# Substitutions in a minibinder against an avian DJ-1/PfpI domain protein

The target is a DJ-1/PfpI domain-containing protein from neognath birds, and the sequence shown may be a single domain of it. The site centers on a largely hydrophobic helical surface with charged side chains alongside. All structures and binding outcomes here are predicted by computation, and none is measured.

Target sequence: MTFISALHLIDCSFQGGFGVAKNLCSWAVDGKNCTVNEYVNSTLRAFHSAKKPIGLCCISPVLAAKVFPGCEVTVGQDKNIDGRFPDAETASAIAELGCKHICKDVSESHVDKANKIVTTCAFMCKAPLHEIFDGIGTMVEEVLKLA

Starting binder, 83 residues: QRKATEEEIDQVLLSLIDDFLLALEHLLEAFEKQKGGIFTTFDGQIDKYEDILENLDFGDFQPRIERWIRLHKELVDRIVENQ

The two are predicted to dock like this:
């Protein structure tokens, strides 16, 4: 199922915010050593320097980890608690990049206020769809508050 | 109006995630290329879901669906206003 569209980045701001690029990075192949698509990289940097809020869900928080060393992001939990987080090693990879991985459940999001980056794990978690739905909703709500 | 089944609830939630994420992606691409027109697509998505909500009772999910639509509409409006 191509609901893998949750790998697409959501990026929003009041000054023509930008979100998802279709070819984000090579994380699936290269992990923490991936290269970020040049357009995605320049867009993220432009938003950040303009103090525009950035929202990222599912796997796309790794983009912020690659582009903004020292930022705070979540991809859910750092352990595969009850089988709910099969890709929990992603959190360790983010930490190895020098970023702060903040553990959150699927219905939650995390706000890095200093960088204006809001993240949530979405489909990184095996959960009832309504919990994933709620988590994405909180990310959008927090982005709107930062705008 | 009839009560939505569990399958219909899941289908609508999944469709909302897909449709509104895709609509935001298209809107941002249109901004980057300085093209108009994408805004009518987003309004069409809202109309589609308003019709679905008129015909089905989603129970406890109703206010959550309505909140989702309102938040995404507000986000789109703010992106457009800051053009």
């Amino acid at each position: 199922m191509t609901f893998i569209s949750a790998l697409h980045l959501i990026d929003c701001s009041f000054q023509g915010g930008f979100g998802v690029a279709k070819n984000l990075c090579s994380w699936a192949v290269d992990g923490k050593n991936c290269t970020v698509n040049e357009y995605v990289n320049s867009t993220l940097r432009a938003f950040h320097s303009a103090k525009k809020p950035i929202g990222l869900c599912c796997i796309s928080p790794v983009l912020a980890a690659k582009v903004f060393p020292g930022c705070e992001v979540t991809v859910g939990q750092d352990k595969n608690i009850d089988g709910r987080f099969p890709d929990a090693e992603t959190a360790s990879a983010i930490a190895e990049l020098g970023c702060k991985h903040i553990c959150k459940d699927v219905s939650e999001s995390h706000v890095d206020k200093a960088n204006k980056i809001v993240t949530t794990c979405a489909f990184m978690c095996k959960a009832p769809l309504h919990e994933i739905f709620d988590g994405i909703g909180t990310m959008v709500e927090e982005v709107l508050k930062l705008a | 109006q009839r009560k939505a089944t569990e399958e219909e609830i899941d289908q609508v939630l999944l469709s909302l995630i897909d449709d509104f994420l895709l609509a935001l992606e298209h809107l941002l691409e249109a901004f980057e290329k300085q093209k108009g027109g994408i805004f009518t697509t987003f309004d069409g998505q809202i109309d589609k879901y308003e019709d679905i909500l008129e015909n089905l009772d989603f129970g406890d999910f109703q206010p959550r669906i309505e909140r989702w639509i309102r938040l995404h509409k507000e986000l789109v409006d703010r992106i457009v206003e800051n053009q």

The binder initially lays helices 1 and 3 against the target stretch from Leu129 to Leu144. Substitutions always refer to the binder. Each mutant is made from and compared with the parent, the best design up to that point.

## p.Leu13Val, p.Arg64Phe and p.Asn82Leu

Leu13, in helix 1, rests against target Leu129, His130 and Phe133. In helix 3, Arg64 hydrogen-bonds to the backbone of target His130 and forms a salt bridge with Asp134, while Asn82 has no regular partner. The mutant is expected to be a much weaker binder, and it cannot be placed reliably. Phenylalanine can make neither polar bond and valine has less reach, so either could contribute.

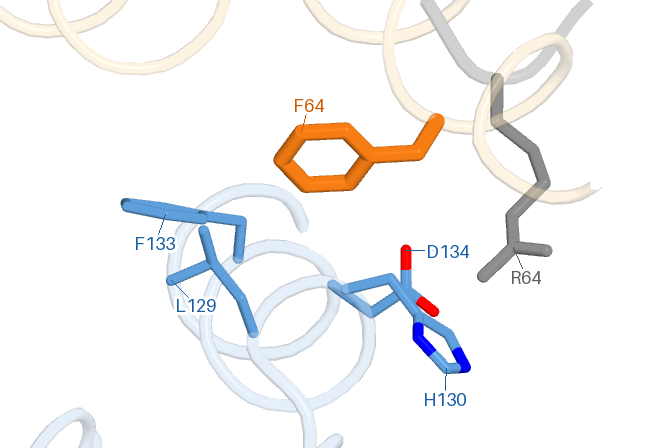
The p.Arg64Phe site with target Leu129, His130, Phe133 and Asp134, showing the old side chain in gray, the new in orange and target residues in blue. Dashes in these pictures mark polar contacts in a single prediction; the text follows the consensus of the predictions, so the two can differ.

## p.Glu25Trp, p.Phe61Leu and p.Glu74Ala

Glu25, in helix 1, grazes target Val20 and Lys22. In helix 3, Phe61 meets target His130, and Glu74 meets target Leu144. The predicted effect is strongly negative, with no dependable binding geometry. Losing the ring beside the histidine or adding a bulky tryptophan could be responsible.

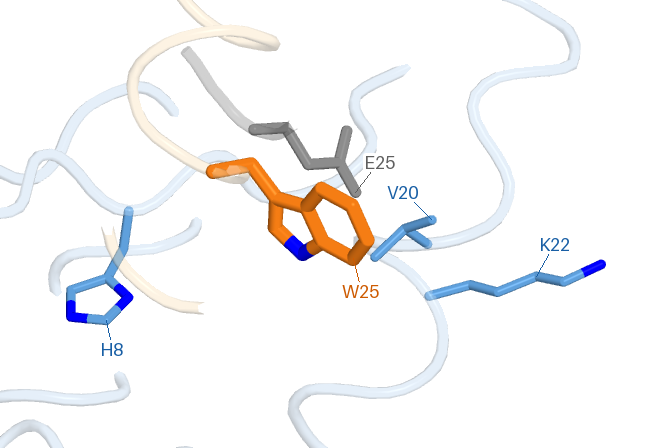
The p.Glu25Trp site with target His8, Val20 and Lys22.

## p.Glu25Gln and p.Glu32Gly

Besides the marginal Glu25, this mutant replaces Glu32, a helix 1 residue that lies against target Tyr39 and hydrogen-bonds to it. Much weaker binding is expected. The binder moves, and neither new residue holds a contact, although Arg64 reaches target Phe133. Glycine removes the hydrogen bond and tends to destabilize helices, making it the likelier cause.

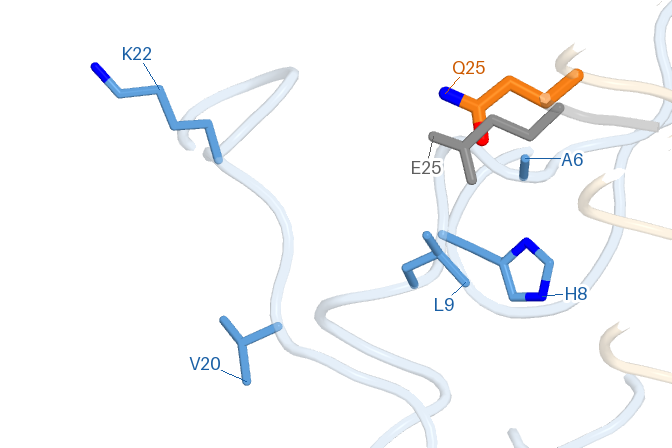
The p.Glu25Gln site with target His8, Val20 and Lys22.

## p.Asp10Ser and p.Ile17Val

In helix 1, Asp10 brushes target Leu129, and Ile17 nestles among target Phe123, Phe133 and Ile136. The predicted effect is large and negative. Ser10 remains marginal, and Val17 keeps only Phe133. As the binder repositions, Leu16 and Trp68 lose target Phe133, and Leu75 loses target Leu144. The shorter valine probably underfills this hydrophobic patch.

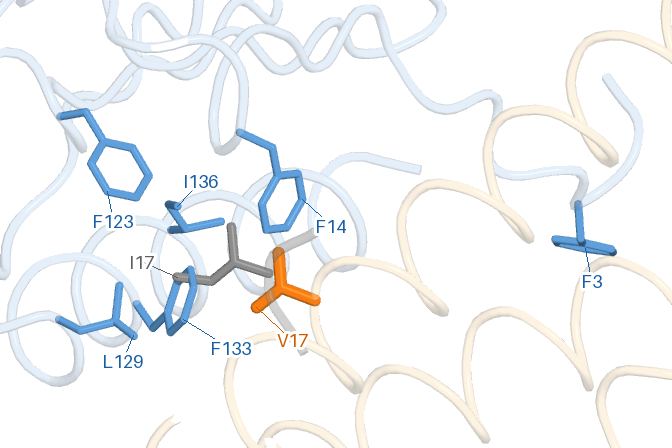
The p.Ile17Val site with target Phe123, Phe133 and Ile136.

## p.Leu14Gln and p.Phe20Leu

Both positions are in helix 1, where Leu14 contacts target Leu129 and Phe20 has no consistent partner. This mutant is expected to be a stronger binder, and it becomes the parent. Gln14 retains Leu129, while Leu20 just reaches target Val140. In the adjusted placement, Leu75 gains target Phe3 and Val140, although Ile17 loses target Ile136 and Arg64 no longer lies against target His130. A smaller residue at 20 may let the helices settle differently, but neither substitution is tested alone.

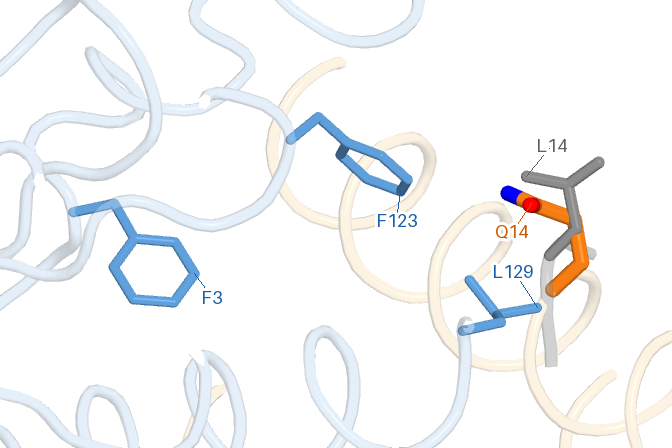
The p.Leu14Gln site with target Phe3, Phe123 and Leu129.

## p.Leu75Met and p.Arg78Pro

In helix 3, Leu75 touches target Phe3, Val140 and Leu144, and Arg78 hydrogen-bonds to the Leu144 backbone. The predicted effect is neutral, and the parent is retained. Met75 keeps only Val140, and Pro78 has no lasting contact. A shift brings Phe31 onto target Phe47 and Leu71 onto target Leu144, which may offset those losses.

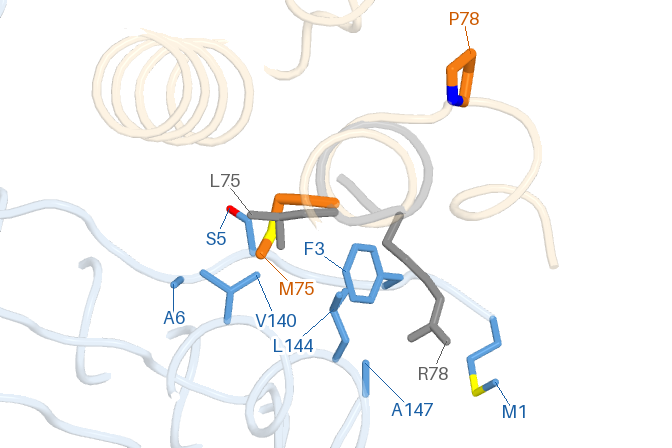
The p.Leu75Met and p.Arg78Pro sites with target Phe3, Val140 and Leu144.

## p.Asp10Gln, p.Glu25Gln and p.Glu29Met

Three acidic residues of helix 1 become neutral. In this parent, Asp10 contacts target Leu129, Glu25 contacts target Phe18, and Glu29 is free. The predicted effect is positive, and all three substitutions are carried forward in the new parent.

Gln10 only skims Leu129, Gln25 meets target His8, and Met29 stays free. The binder resettles, with Ile17 gaining target Ile132 and Ile136, and Leu20 gaining target Phe133. Leu13 gives up target Phe133, and Trp68 gives up target Ile136 and Gly137. Less negative charge may ease the approach to a hydrophobic surface. Since p.Glu25Gln also appears in a far poorer mutant, it cannot take the credit alone.

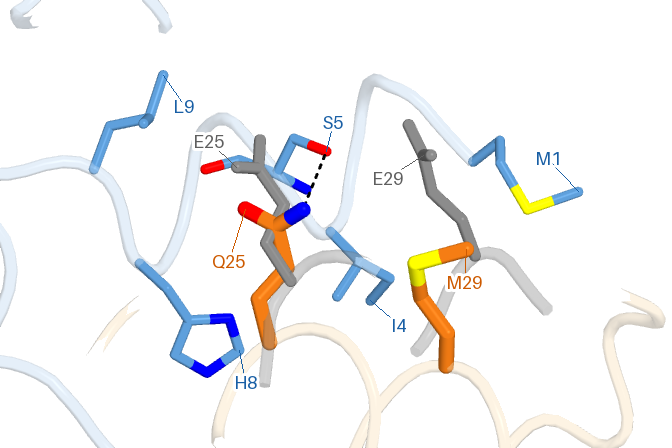
The p.Glu25Gln and p.Glu29Met sites with target Ile4, His8 and Leu9, the old binder superimposed on the new pose.

## p.Phe61Tyr and p.Leu75Met

Along helix 3, Phe61 sits against target His130, and Leu75 against target Val140 and Leu144. The mutant is expected to bind far more weakly. Tyr61 keeps His130, but Met75 keeps only Leu144. With the binder displaced, Leu24, Phe31 and Glu32 lose target Val143, Pro53 and Phe47, respectively. The earlier tolerance of Met75 casts suspicion on the tyrosine hydroxyl, although that was in a different parent.

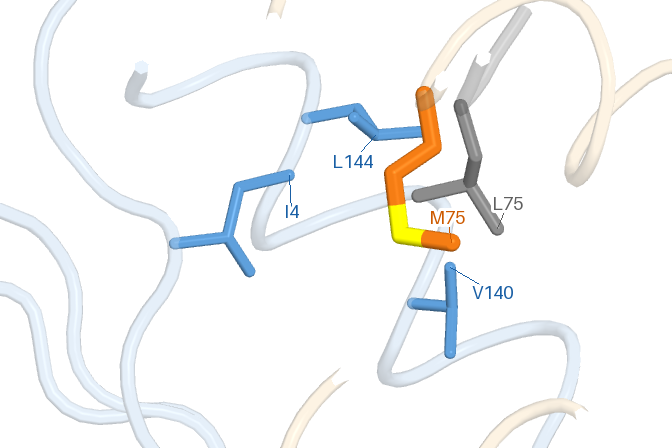
The p.Leu75Met site with target Ile4, Val140 and Leu144.

## p.Leu13Met and p.Glu74Ile

Leu13, in helix 1, contacts target Leu129 and His130, while Glu74, in helix 3, contacts target Leu144. Predicted binding is essentially unchanged, so the parent stays. Both new residues keep the same partners. Methionine plausibly matches the reach of leucine, and the contact at 74 appears not to need a charge.

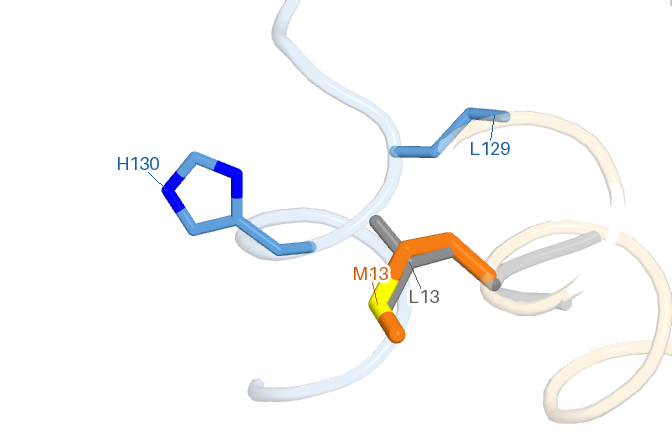
The p.Leu13Met site with target Leu129 and His130.

## p.His26Leu, p.Ile65Val and p.Arg78Lys

Neither His26 in helix 1 nor Ile65 in helix 3 steadily engages the target. Arg78 lies along target Leu144 and hydrogen-bonds to its backbone. A weaker binder is expected. Leu26 and Val65 remain unengaged, and Lys78 touches Leu144 without the hydrogen bond. Phe31 also loses target Phe47, and Leu75 loses target Val140. The missing bond may matter, but the earlier Pro78 mutant loses it at no net cost, so changes within the binder could contribute.

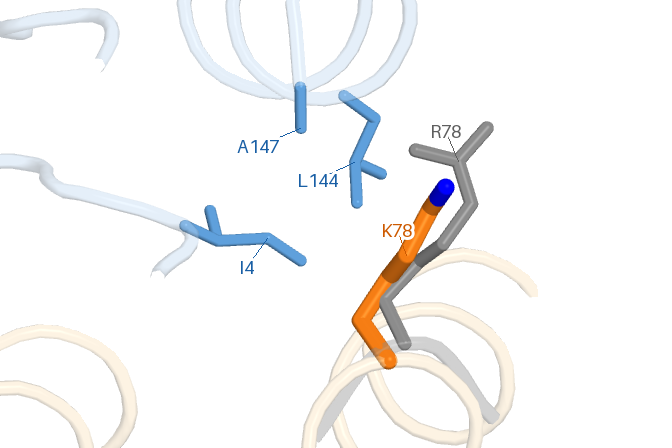
The p.Arg78Lys site with target Ile4, Leu144 and Ala147.

## p.Leu16Ile and p.Leu24Gln

In helix 1, Leu16 leans on target Phe133, and Leu24 covers target Val140 and Val143. The predicted effect is sharply negative. Ile16 keeps its partner, whereas Gln24 meets target His8 instead. In the altered placement, Ile17 loses target Ile132, and Leu20 loses target Phe133 and Val140, which Leu13 and Leu71 pick up. A polar amide probably suits the valines poorly.

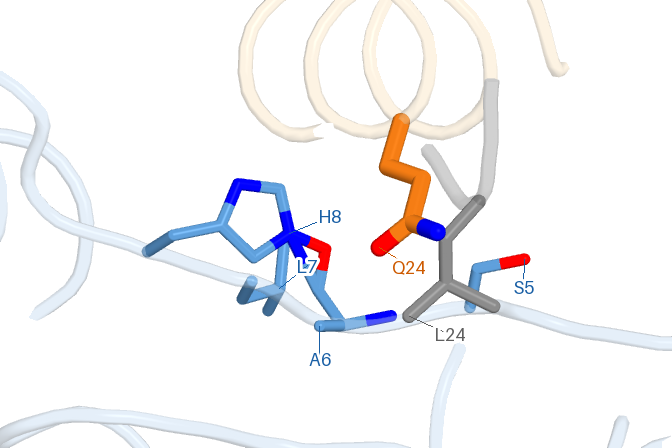
The p.Leu24Gln site with target Ala6, Leu7 and His8, the old binder superimposed on the new pose.

## p.Ile17Trp, p.Leu20Tyr and p.Glu74Tyr

Aromatic residues replace Ile17, which contacts target Phe123, Ile132, Phe133 and Ile136, Leu20, which contacts target Phe133 and Val140, and Glu74, beside target Leu144. This is expected to be a far weaker binder, and no trustworthy complex emerges. The large rings at 17 and 20 probably overcrowd the center of the interface.

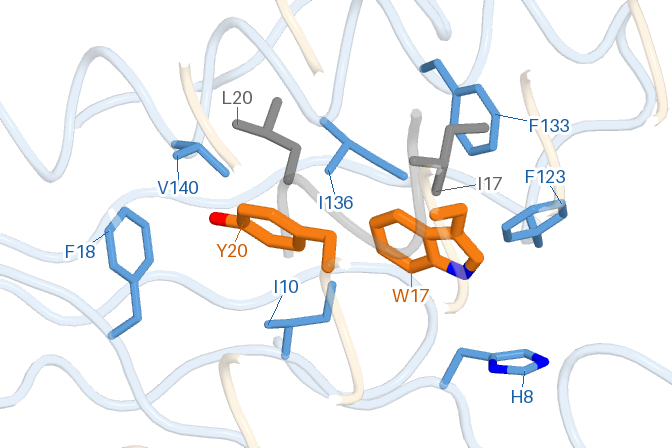
The p.Ile17Trp and p.Leu20Tyr sites with target Phe123, Phe133, Ile136 and Val140.

## p.Glu74Val, p.Leu75Tyr and p.Arg78Phe

All three helix 3 residues touch target Leu144. Leu75 also reaches target Val140, and Arg78 bonds to the Leu144 backbone. The effect on predicted binding is strongly negative. The new side chains keep the nonpolar contacts but lose the hydrogen bond. Despite some gains elsewhere, Ile17, Leu20 and Leu24 lose target Ile136, Phe133 and Val143, respectively. The added bulk may lever helix 1 out of position.

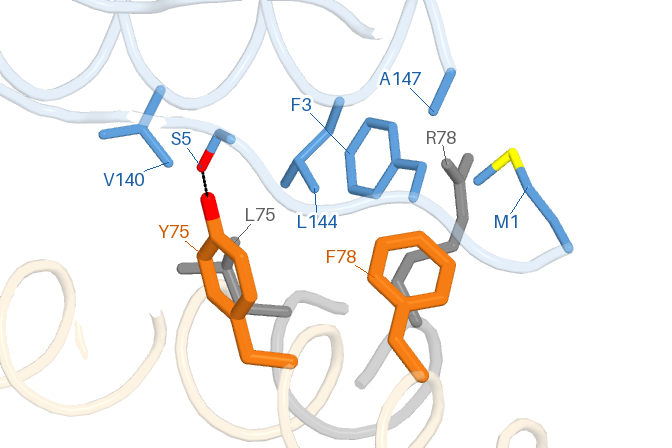
The p.Leu75Tyr and p.Arg78Phe sites with target Val140, Leu144 and Ala147.

## p.Leu24His, p.Gln25Asp and p.Arg70Glu

In helix 1, Leu24 covers target Val140 and Val143, and Gln25 meets target His8. Arg70, in helix 3, forms a salt bridge with target Glu141. The mutant is expected to be much weaker. His24 and Asp25 only graze target His8, with Asp25 also near Leu9, and Glu70 disengages. The binder moves, and Phe31 loses target Phe47, Pro53 and Ala147. Both polarity at 24 and charge repulsion at 70 are plausible causes.

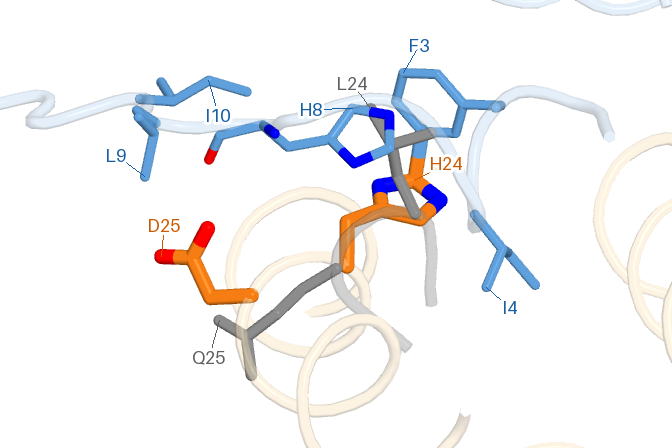
The p.Leu24His and p.Gln25Asp sites with target His8, Leu9 and Ile10, the old binder superimposed on the new pose.

## p.Leu13Tyr, p.Ile17Trp and p.Leu21Trp

These residues line one face of helix 1. Leu13 contacts target Leu129 and His130, Ile17 the patch around target Phe133, and Leu21 target Cys57 and Ile136. The predicted effect is severely negative, leaving the binder's placement uncertain. As in the other Trp17 mutant, the surface probably lacks room for such large side chains.

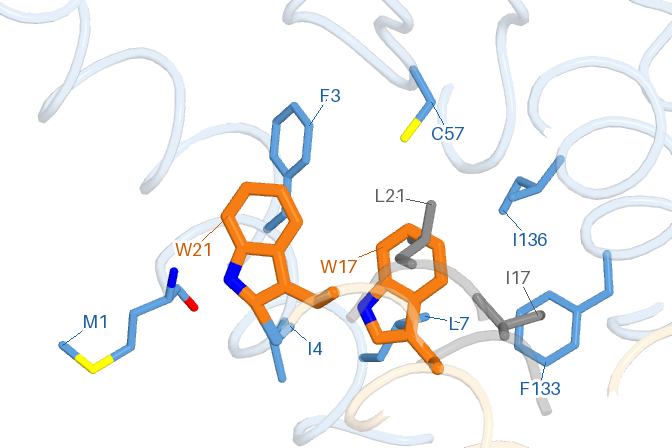
The p.Ile17Trp and p.Leu21Trp sites with target Cys57, Phe133 and Ile136.

## p.Glu32Tyr and p.Leu71Lys

Glu32, in helix 1, now rests on target Phe47, and Leu71, in helix 3, lies over target Gly137 and Glu141. Far weaker binding is expected, with no reliable arrangement of the complex. Although lysine could in principle pair with Glu141, it may cost the close nonpolar fit over the glycine. A contribution from Tyr32 cannot be excluded.

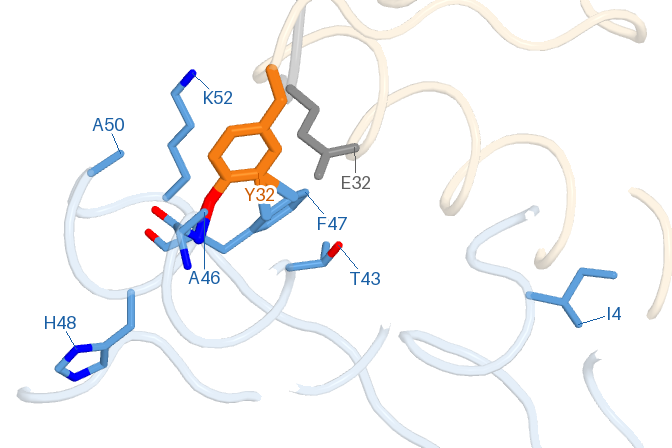
The p.Glu32Tyr site with target Thr43, Phe47 and Lys52.

## p.Leu21Gln and p.Phe61Lys

Leu21, in helix 1, sits against target Cys57 and Ile136, and Phe61, in helix 3, against target His130. The predicted effect is again large and negative, and the binder cannot be positioned with confidence. Both substitutions replace hydrophobic contacts with polar groups, which are probably costly to bury.

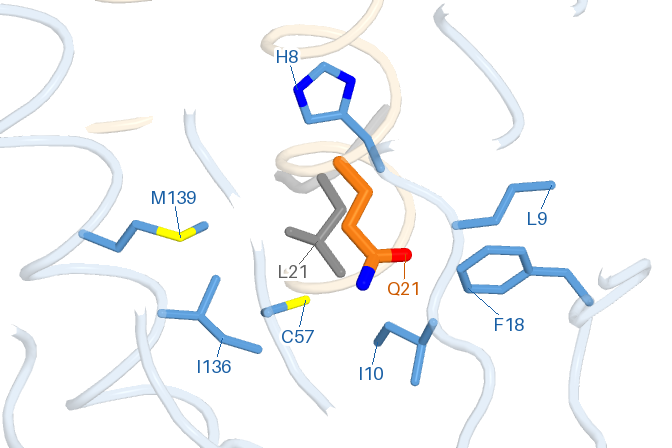
The p.Leu21Gln site with target Cys57, Ile136 and Met139, the mutant superimposed on the parent's pose.

## The resulting design

The best design carries p.Asp10Gln, p.Leu14Gln, p.Phe20Leu, p.Glu25Gln and p.Glu29Met. It is expected to be a stronger binder than the starting design, and its interface is predicted with confidence.

Final binder: QRKATEEEIQQVLQSLIDDLLLALQHLLMAFEKQKGGIFTTFDGQIDKYEDILENLDFGDFQPRIERWIRLHKELVDRIVENQ

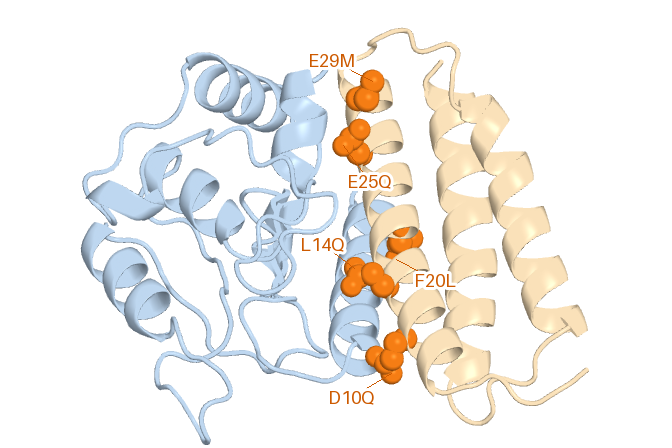
The final complex, with the target in pale blue, the binder in pale orange and side chains that differ from the start as orange spheres.

## What the predictions favor

Because every mutant combines substitutions, preferences at single positions are inferences. The predictions favor medium-sized aliphatic side chains along helix 1: leucine or methionine at 13, isoleucine at 17, and leucine at 16, 20, 21 and 24. These cover the target's hydrophobic surface from Leu129 through Phe133 and Ile136 to Val143. Further along, binder Leu28, Phe31 and Glu32 gather around target Phe47. Neutral residues at the flanking positions 10, 25 and 29 are favored as a set.

On helix 3, the best design keeps Phe61 against target His130, Trp68 against Phe133, and Leu71 and Leu75 over the target surface from Gly137 to Leu144. Its arginines at 64, 67 and 70 complement target Asp134 and Glu141, and Arg78 bonds to the target backbone. Position 74 accepts glutamate or isoleucine.

The predictions argue against shrinking position 17, adding large rings at 13, 17, 20, 21 or 75, placing polar groups at 21, 24, 61 or 71, and removing positive charge opposite the target's acidic residues.